Mutating a minibinder against a DinB-like protein

The target was a DinB-like domain-containing protein from Planctomycetota. Its site combined a histidine-rich polar cluster, hydrophobic patches on the neighbouring helices and an exposed loop, with basic residues scattered among them.

Target sequence: MTTSIGNIIADSLQLGLSKTKGLLVGVTEEMFARLASPGGVVVKSNHASFVLGHLAIYPARIVEQLAGDAAALKLPESFVEVYSPTAKCLDDPEGTIYPPMQEVVDRFFAGYEAALGQFRQSDDELFLRPNPTGGRSTELFPTIGSMHAFYAGGHIMLHLGQLSAWRRMSGLGEA

Starting minibinder, 65 residues: MSEELTEFEKEFLEQYKNLKETIEEFEEKFSDKSKGPPTPEEIKAYYIVLELFKNVSFFLSIIQK

A model of the two together, with the target as the first chain:
Amino acid sequence: MTTSIGNIIADSLQLGLSKTKGLLVGVTEEMFARLASPGGVVVKSNHASFVLGHLAIYPARIVEQLAGDAAALKLPESFVEVYSPTAKCLDDPEGTIYPPMQEVVDRFFAGYEAALGQFRQSDDELFLRPNPTGGRSTELFPTIGSMHAFYAGGHIMLHLGQLSAWRRMSGLGEA
Amino acid sequence: MSEELTEFEKEFLEQYKNLKETIEEFEEKFSDKSKGPPTPEEIKAYYIVLELFKNVSFFLSIIQK
């Protein structure tokens, strides 16, 4: 059995995807883009729509930087605009800001399943190349491998912590 | 392109600001005697927000200059 950098990263990503499925159990369209408001206090922490939609932006970047074809992963500009790293998570009681739950969930899993496949088929040499972003990103993540190990691993897990908290504060409990 | 912060660092700073604001709102409500005592639901949510805030604050301290 040949161990590869891509397979190591993919195994970690696969755990994150499995945990995401568990955290979505019982989540409804009605609650998906709503900030938690226990006792009437609105909690300004990301709701499920923002967590998944924001994370869904990253797989195309992963696939492209591993020399894959990300054309099928292209997101509408309106999707990227509401979920971008600079966007603020807004409460959506009328369902007019964010895409429908089914679309967001589908794009999230389709994107990361494509990234997972790309990791497993990529040569180690690609992961060892310098991170081309420059600046602070390259200081933190010297190689393409270190950058995407974070964005496919720890970055997802931090956001899943927010999703878990939102789930608990919204009355569903722990997954 | 950004002023030295990566995208995920900007995310953590925004989370920090929002969680701090939420903590202050809970504490303001709890200090208002006309609202009655905190409910168990409010207390549970307050501690969840405190834990999120501590985690984000810790992470920011290891990536700040």
């Amino acid at each position: 059995m040949t161990t590869s950098i891509g397979n190591i990263i993919a195994d970690s990503l696969q755990l994150g995807l499995s945990k995401t499925k568990g955290l979505l159990v019982g989540v409804t369209e009605e609650m998906f883009a709503r900030l938690a408001s226990p006792g009437g206090v609105v909690v300004k922490s990301n709701h499920a729509s923002f967590v998944l939609g924001h994370l869904a932006i990253y797989p195309a970047r992963i696939v492209e930087q591993l020399a894959g074809d990300a054309a099928a992963l292209k997101l509408p500009e309106s999707f990227v605009e509401v979920y971008s790293p600079t966007a603020k998570c807004l409460d959506d009681p009328e369902g007019t800001i964010y895409p429908p739950m089914q679309e967001v969930v589908d794009r999230f899993f389709a994107g990361y399943e494509a990234a997972l496949g790309q990791f497993r088929q990529s040569d180690d040499e690609l992961f060892l190349r310098p991170n081309p972003t420059g600046g602070r990103s390259t200081e933190l993540f010297p190689t393409i491998g270190s950058m995407h190990a974070f964005y496919a691993g720890g970055h997802i897990m931090l956001h899943l912590g927010q999703l878990s908290a939102w789930r608990r504060m919204s009355g569903l409990g722990e997954a | 392109m950004s002023e030295e912060l990566t995208e995920f660092e900007k995310e953590f700073l925004e989370q920090y600001k929002n969680l701090k604001e939420t903590i202050e709102e809970f504490e303001e409500k709890f200090s208002d005697k006309s609202k009655g005592p905190p409910t168990p639901e409010e207390i549970k949510a307050y501690y969840i927000v405190l834990e999120l805030f501590k985690n984000v604050s810790f992470f920011l301290s290891i990536i700040q200059k």

All structures and outcomes here were computed, and none was measured experimentally.

On the binder's first helix, F8 lay against target L140, F141, F150 and Y151, while E11 hydrogen bonded to the polar cluster of H54, Y58, H155 and H159. Farther along, this helix followed the target loop from G39 to K44. The second helix covered target P38, A165 and M169. Each round was compared with the baseline, the best design up to that point.

Round 1. For E to D at position 7, P to K at position 37 and L to E at position 52, the predicted binding outlook was neutral. The shorter D7 kept the salt bridge to target R61, and loop position 37 made no lasting contact in either form. On the second helix, E52 rested on target A165 as leucine had and added a hydrogen bond to S45. The baseline stayed.

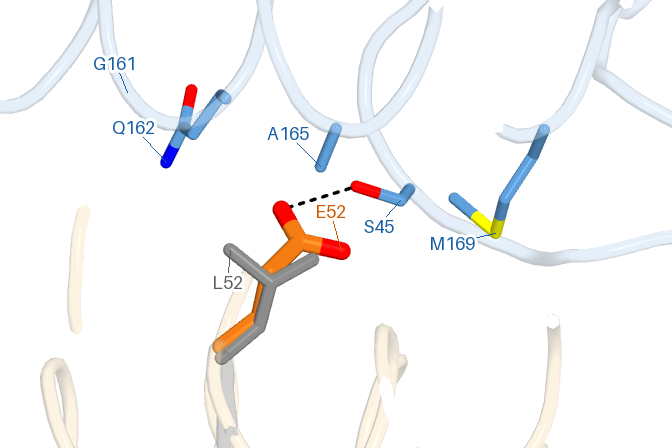
L to E at position 52, with the old side chain gray, the new one orange and target residues, including S45 and A165, blue. The close-ups each come from a single predicted structure, whose polar contacts are dashed; the text counts only contacts that most of the models share.

Round 2. Under E to D at position 4 and F to W at position 26, the modelled interface became weaker. Either acid at loop position 4 only grazed target R136, and W26 met target V41 and V43 as phenylalanine had. The contacts did not explain the decline, and neither mutation was kept.

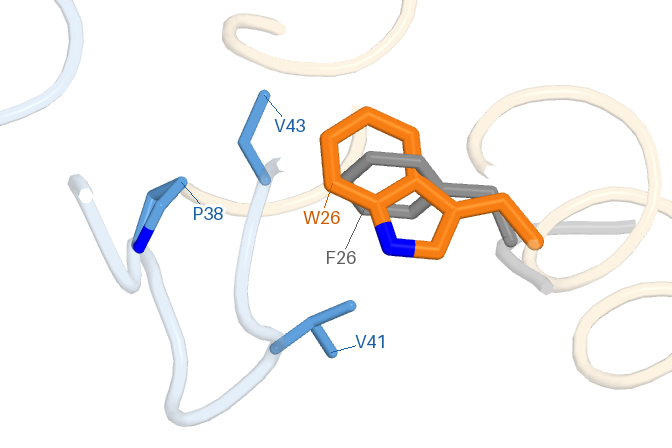
F to W at position 26, beside target P38, V41 and V43.

Round 3. Mutating L to W at position 5, E to Y at position 9 and Q to H at position 15 reduced predicted affinity. H15 preserved the hydrogen bond to target Q162, but neither W5 nor Y9 held the target. The salt bridge from position 9 to target R136 disappeared, as did the packing of binder T6 on R136 and S137. Removing the acid may have loosened this end of the helix, and the set was dropped.

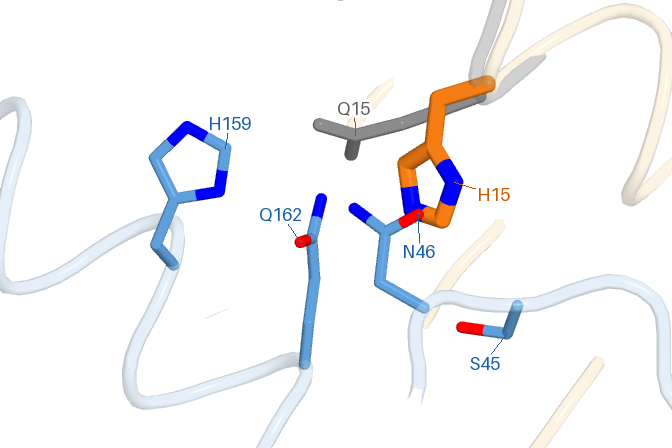
Q to H at position 15, near target S45, N46 and Q162.

Round 4. When introduced together, T to D at position 6, E to H at position 11 and L to M at position 52 impaired predicted binding. D6 let go of target R136 and S137, and H11 left the polar cluster for target N46 and F50. Between them, binder E7 lost its salt bridge and F8 part of its packing. That disruption probably outweighed the packing of M52 on target S45 and A165. The baseline stood.

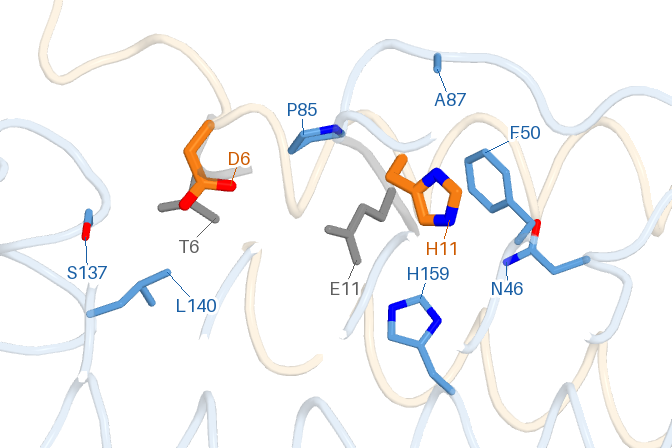
E to H at position 11 and T to D at position 6, with target N46, F50, S137 and H159.

Round 5. With Q to N at position 15, L to E at position 52 and Q to N at position 64, the variant was expected to bind more tightly than the baseline. N15 gave up the hydrogen bond to target Q162, while E52 gained one to target S45 and the previously unengaged position 64 gained one to R136. E52 had also appeared in the neutral first round, so it could not be credited alone. All three mutations entered the baseline.

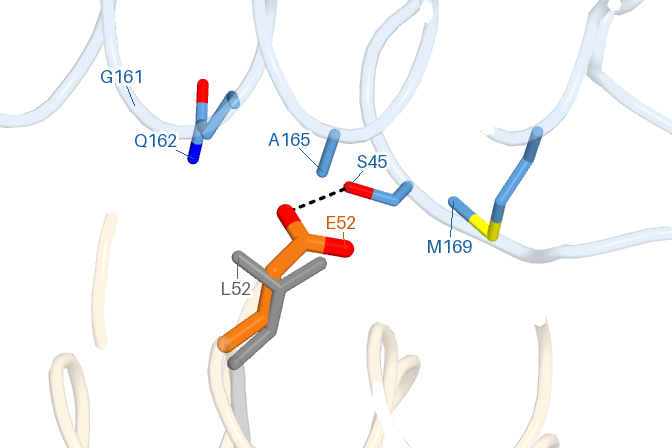
L to E at position 52, among target S45, Q162 and A165.

Round 6. The predicted affinity conferred by S to D at position 2, E to Q at position 7 and F to K at position 8 roughly equalled the baseline's. D2 still bonded to the backbone of target R136, while Q7 lost the bridge to R61. K8 traded the hydrophobic patch for hydrogen bonds to the target's polar cluster, and binder E4 took over R61. The new polar contacts may have offset the losses, but nothing was carried forward.

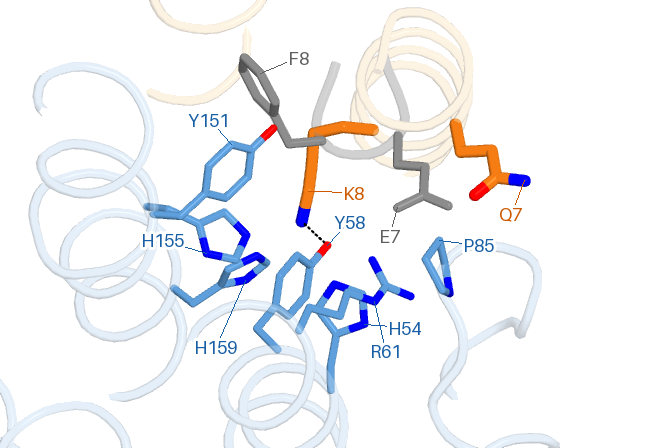
F to K at position 8 and E to Q at position 7, with target H54, Y58, R61, H155 and H159.

Round 7. For M to N at position 1, N to Q at position 15 and E to A at position 42, the computed outlook was negative. N1 lost a faint contact, Q15 remained loosely engaged, and A42 no longer sat firmly on target G39. Binder E51 also lost a salt bridge to target R168, so the cost may have been partly indirect. The mutations were discarded.

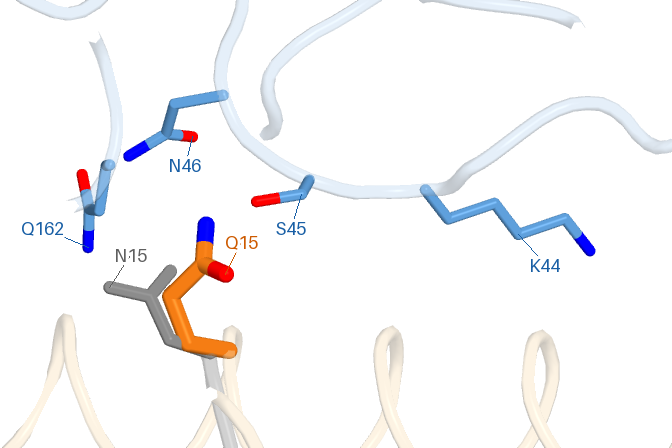
N to Q at position 15, near target K44, S45, N46 and Q162.

Round 8. Under F to V at position 8, E to S at position 42 and E to K at position 51, the predicted interface weakened. The small valine reached only F150 of the target's hydrophobic patch, and S42 merely brushed G39. K51 replaced the salt bridge to target R168 with a like charge and no stable contact. Lost burial and lost charge pairing were both plausible causes, and the baseline held.

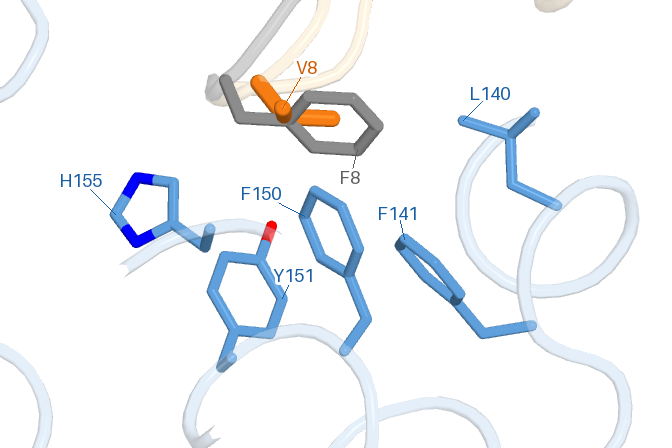
F to V at position 8, facing target L140, F141, F150 and Y151.

Round 9. Mutating T to I at position 6, E to Q at position 21 and E to H at position 52 sharply reduced predicted affinity. I6 gained target L140 as binder F8 lost it, suggesting competition for that surface. Q21 forfeited the salt bridge to target K44, and binder T22 and F26 lost contacts with the same loop. H52 kept the bond to target S45 and added packing on Q162, but the set was rejected.

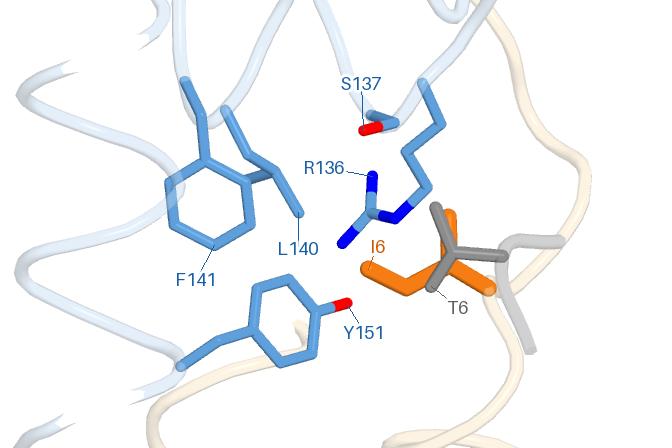
T to I at position 6, beside target R136, S137 and L140.

Round 10. When introduced, E to A at position 7 and E to W at position 14 impaired modelled binding. A7 still touched target P85 but could not pair with R61, while W14 lay against target K88, which glutamate had only skimmed. Unlike in round 6, no other acid took over R61, which may explain the difference. Neither mutation was retained.

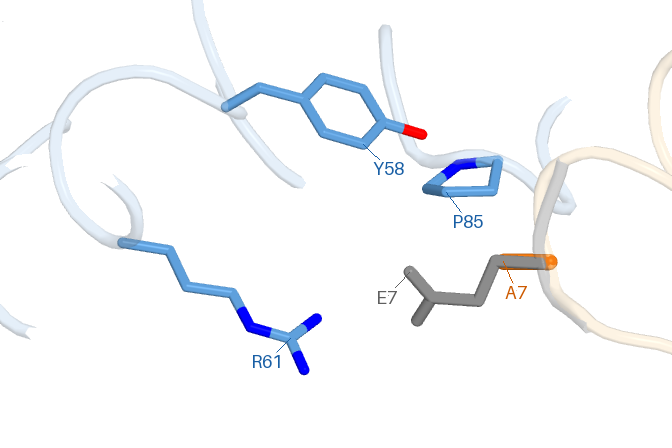
E to A at position 7, with target Y58, R61 and P85.

Round 11. With L to E at position 5 and N to W at position 18, the variant was expected to bind far more weakly. E5 lost leucine's packing on target R136. W18 spread from target K44 onto L35, S45 and C89, yet binder S2 and K29 lost hydrogen bonds at opposite ends of the first helix. The bulky ring may have disturbed how that helix sat, and the baseline remained.

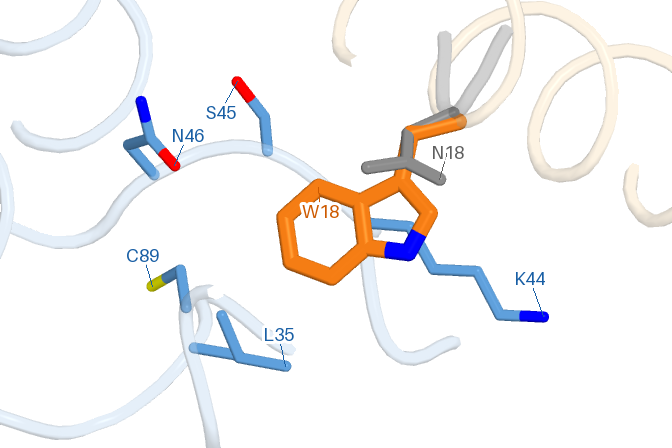
N to W at position 18, among target L35, K44, S45 and C89.

Round 12. The predicted affinity conferred by E to Q at position 25 and A to I at position 45 exceeded the baseline's. Position 25 stayed marginal, near target V41 and V42. I45 put a larger hydrophobic group on alanine's partners, target P38 and M169, and binder F26 and E42 also closed onto P38. Snugger packing probably outweighed the hydrogen bonds lost by binder K29 and E52. Both mutations joined the baseline.

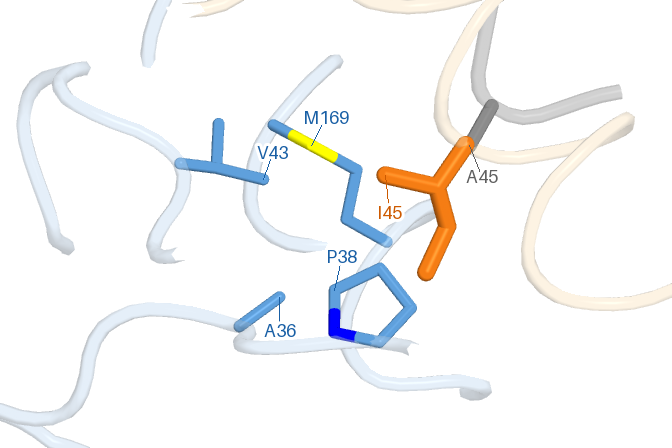
A to I at position 45, beside target P38, V43 and M169.

Round 13. For E to D at position 7, E to T at position 11 and N to G at position 18, the predicted outlook was neutral. D7 lost target R61, and G18 scarcely reached K44. T11 lost target H159 but kept H54 and added hydrogen bonds to the P85 backbone, while binder K10 settled on P85 and T86. These gains apparently compensated, and the baseline was unchanged.

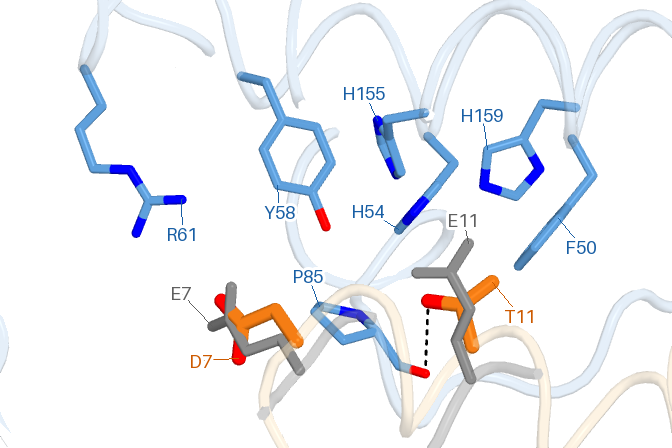
E to T at position 11 and E to D at position 7, with target H54, R61, P85 and H159.

Round 14. Under L to F at position 5, E to D at position 9 and E to N at position 11, the modelled interface became much weaker. F5 found no partner, D9 lost the salt bridge to target R136, and N11 left target H54 and H159 for P85. The binder shifted, and its E7 lost target R61. Releasing the arginine and histidine anchors together likely unseated it, and the set was dropped.

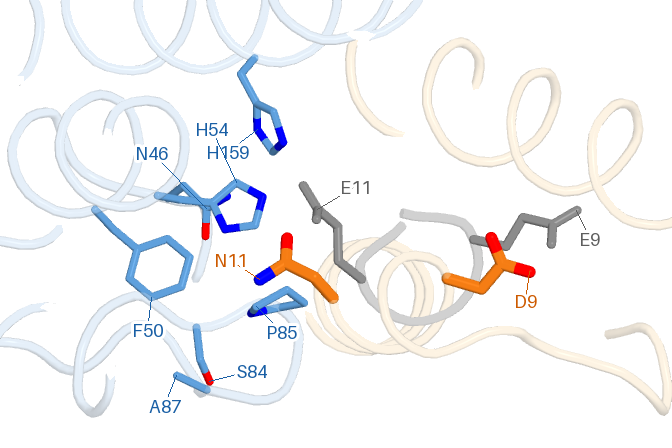
E to N at position 11 and E to D at position 9, with target H54, P85 and H159.

Round 15. Mutating E to D at position 7, I to A at position 45 and E to R at position 52 greatly reduced computed affinity. D7 lost target R61. A45 kept isoleucine's partners, but binder F26 and K29 stopped packing on target P38 and G39. R52 lay on target G161 and A165, where its charge may have been unwelcome a helical turn from R168. None was adopted.

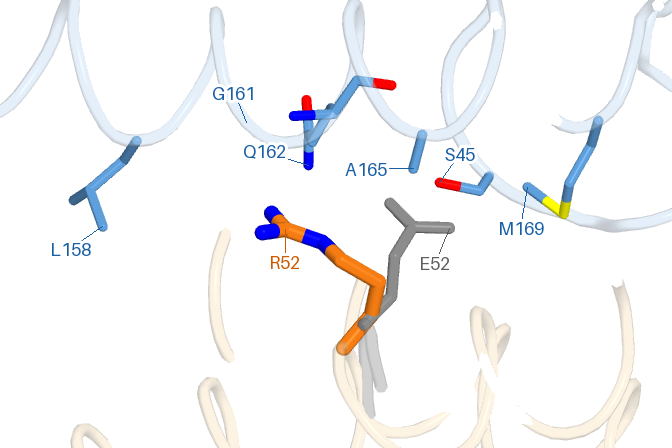
E to R at position 52, near target S45, G161 and A165.

Round 16. When introduced, Q to E at position 25, E to K at position 28 and I to V at position 63 had little effect on predicted binding. E25 formed a salt bridge with target K44, perhaps redundant with that of binder E21. Position 28 stayed off the interface, and V63 kept a hydrogen bond to target R136 that used the binder's backbone. The baseline was retained.

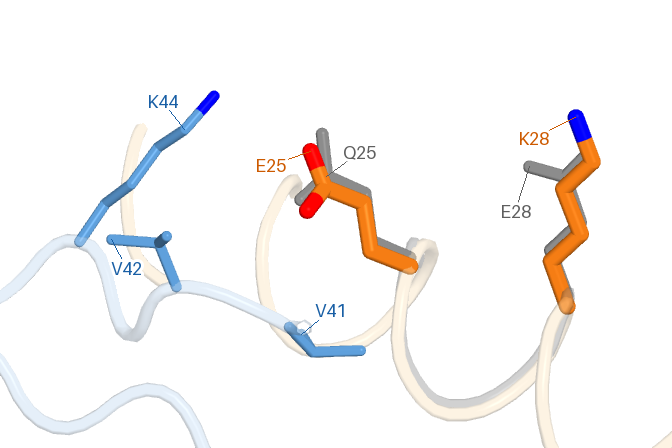
Q to E at position 25 and E to K at position 28, with target V41, V42 and K44.

Round 17. With N to G at position 18 and I to A at position 45, the variant was expected to bind more weakly. G18 lost most contact with target K44. A45 still met target P38 and M169, but binder F26 came away from P38 and V43. Since G18 had been tolerated in round 13, the smaller residue at 45 was the likelier cause, though it was not tested alone. Neither was kept.

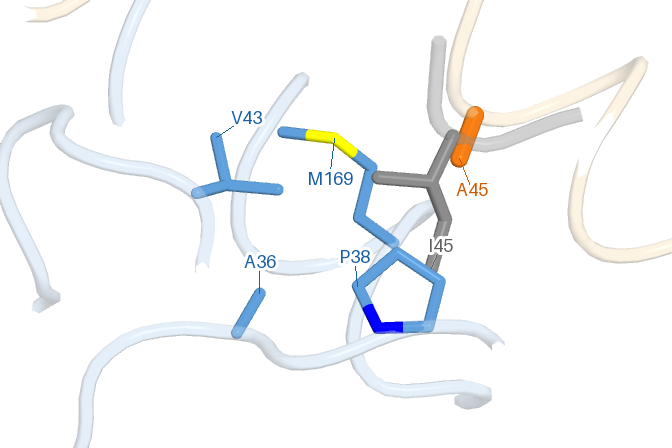
I to A at position 45, beside target A36, P38, V43 and M169.

The best design came from round 12 and carried N15, Q25, I45, E52 and N64. It was predicted to bind far better than the start, with a confidently modelled interface.

Final sequence: MSEELTEFEKEFLENYKNLKETIEQFEEKFSDKSKGPPTPEEIKIYYIVLEEFKNVSFFLSIINK

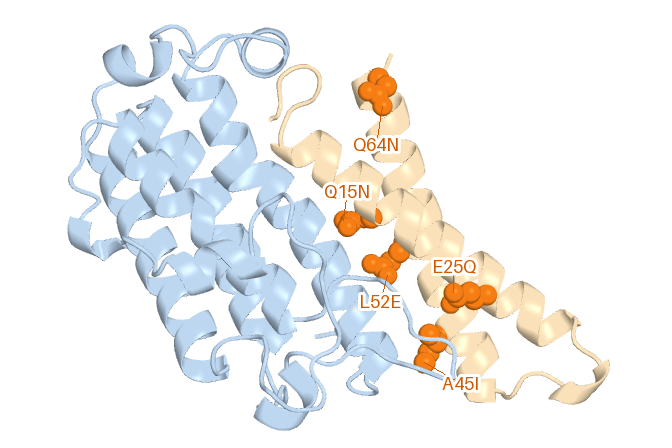
The final complex, with the target pale blue, the binder pale orange and side chains that differ from the start as orange spheres.

Overall, the predictions favored acids at binder positions 7, 9, 21 and 51, facing target R61, R136, K44 and R168. They favored a side chain at 11 that hydrogen bonded to target H54, as glutamate and threonine did. Position 8 appeared to need reach, either phenylalanine across the hydrophobic patch or lysine into the polar cluster. Around target P38, V43 and M169, they favored hydrophobic packing by binder F26, I45, I48 and V49, with N15 and E52 as the preferred polar residues near target S45 and Q162.

Because mutations came in groups, the warnings remained inferences. The predictions disfavored designs with valine at 8, histidine or asparagine at 11, tryptophan at 18 or 26, a return to alanine at 45, or methionine, histidine or arginine at 52. Bulk that added local contacts while established ones slipped away generally lowered predicted affinity.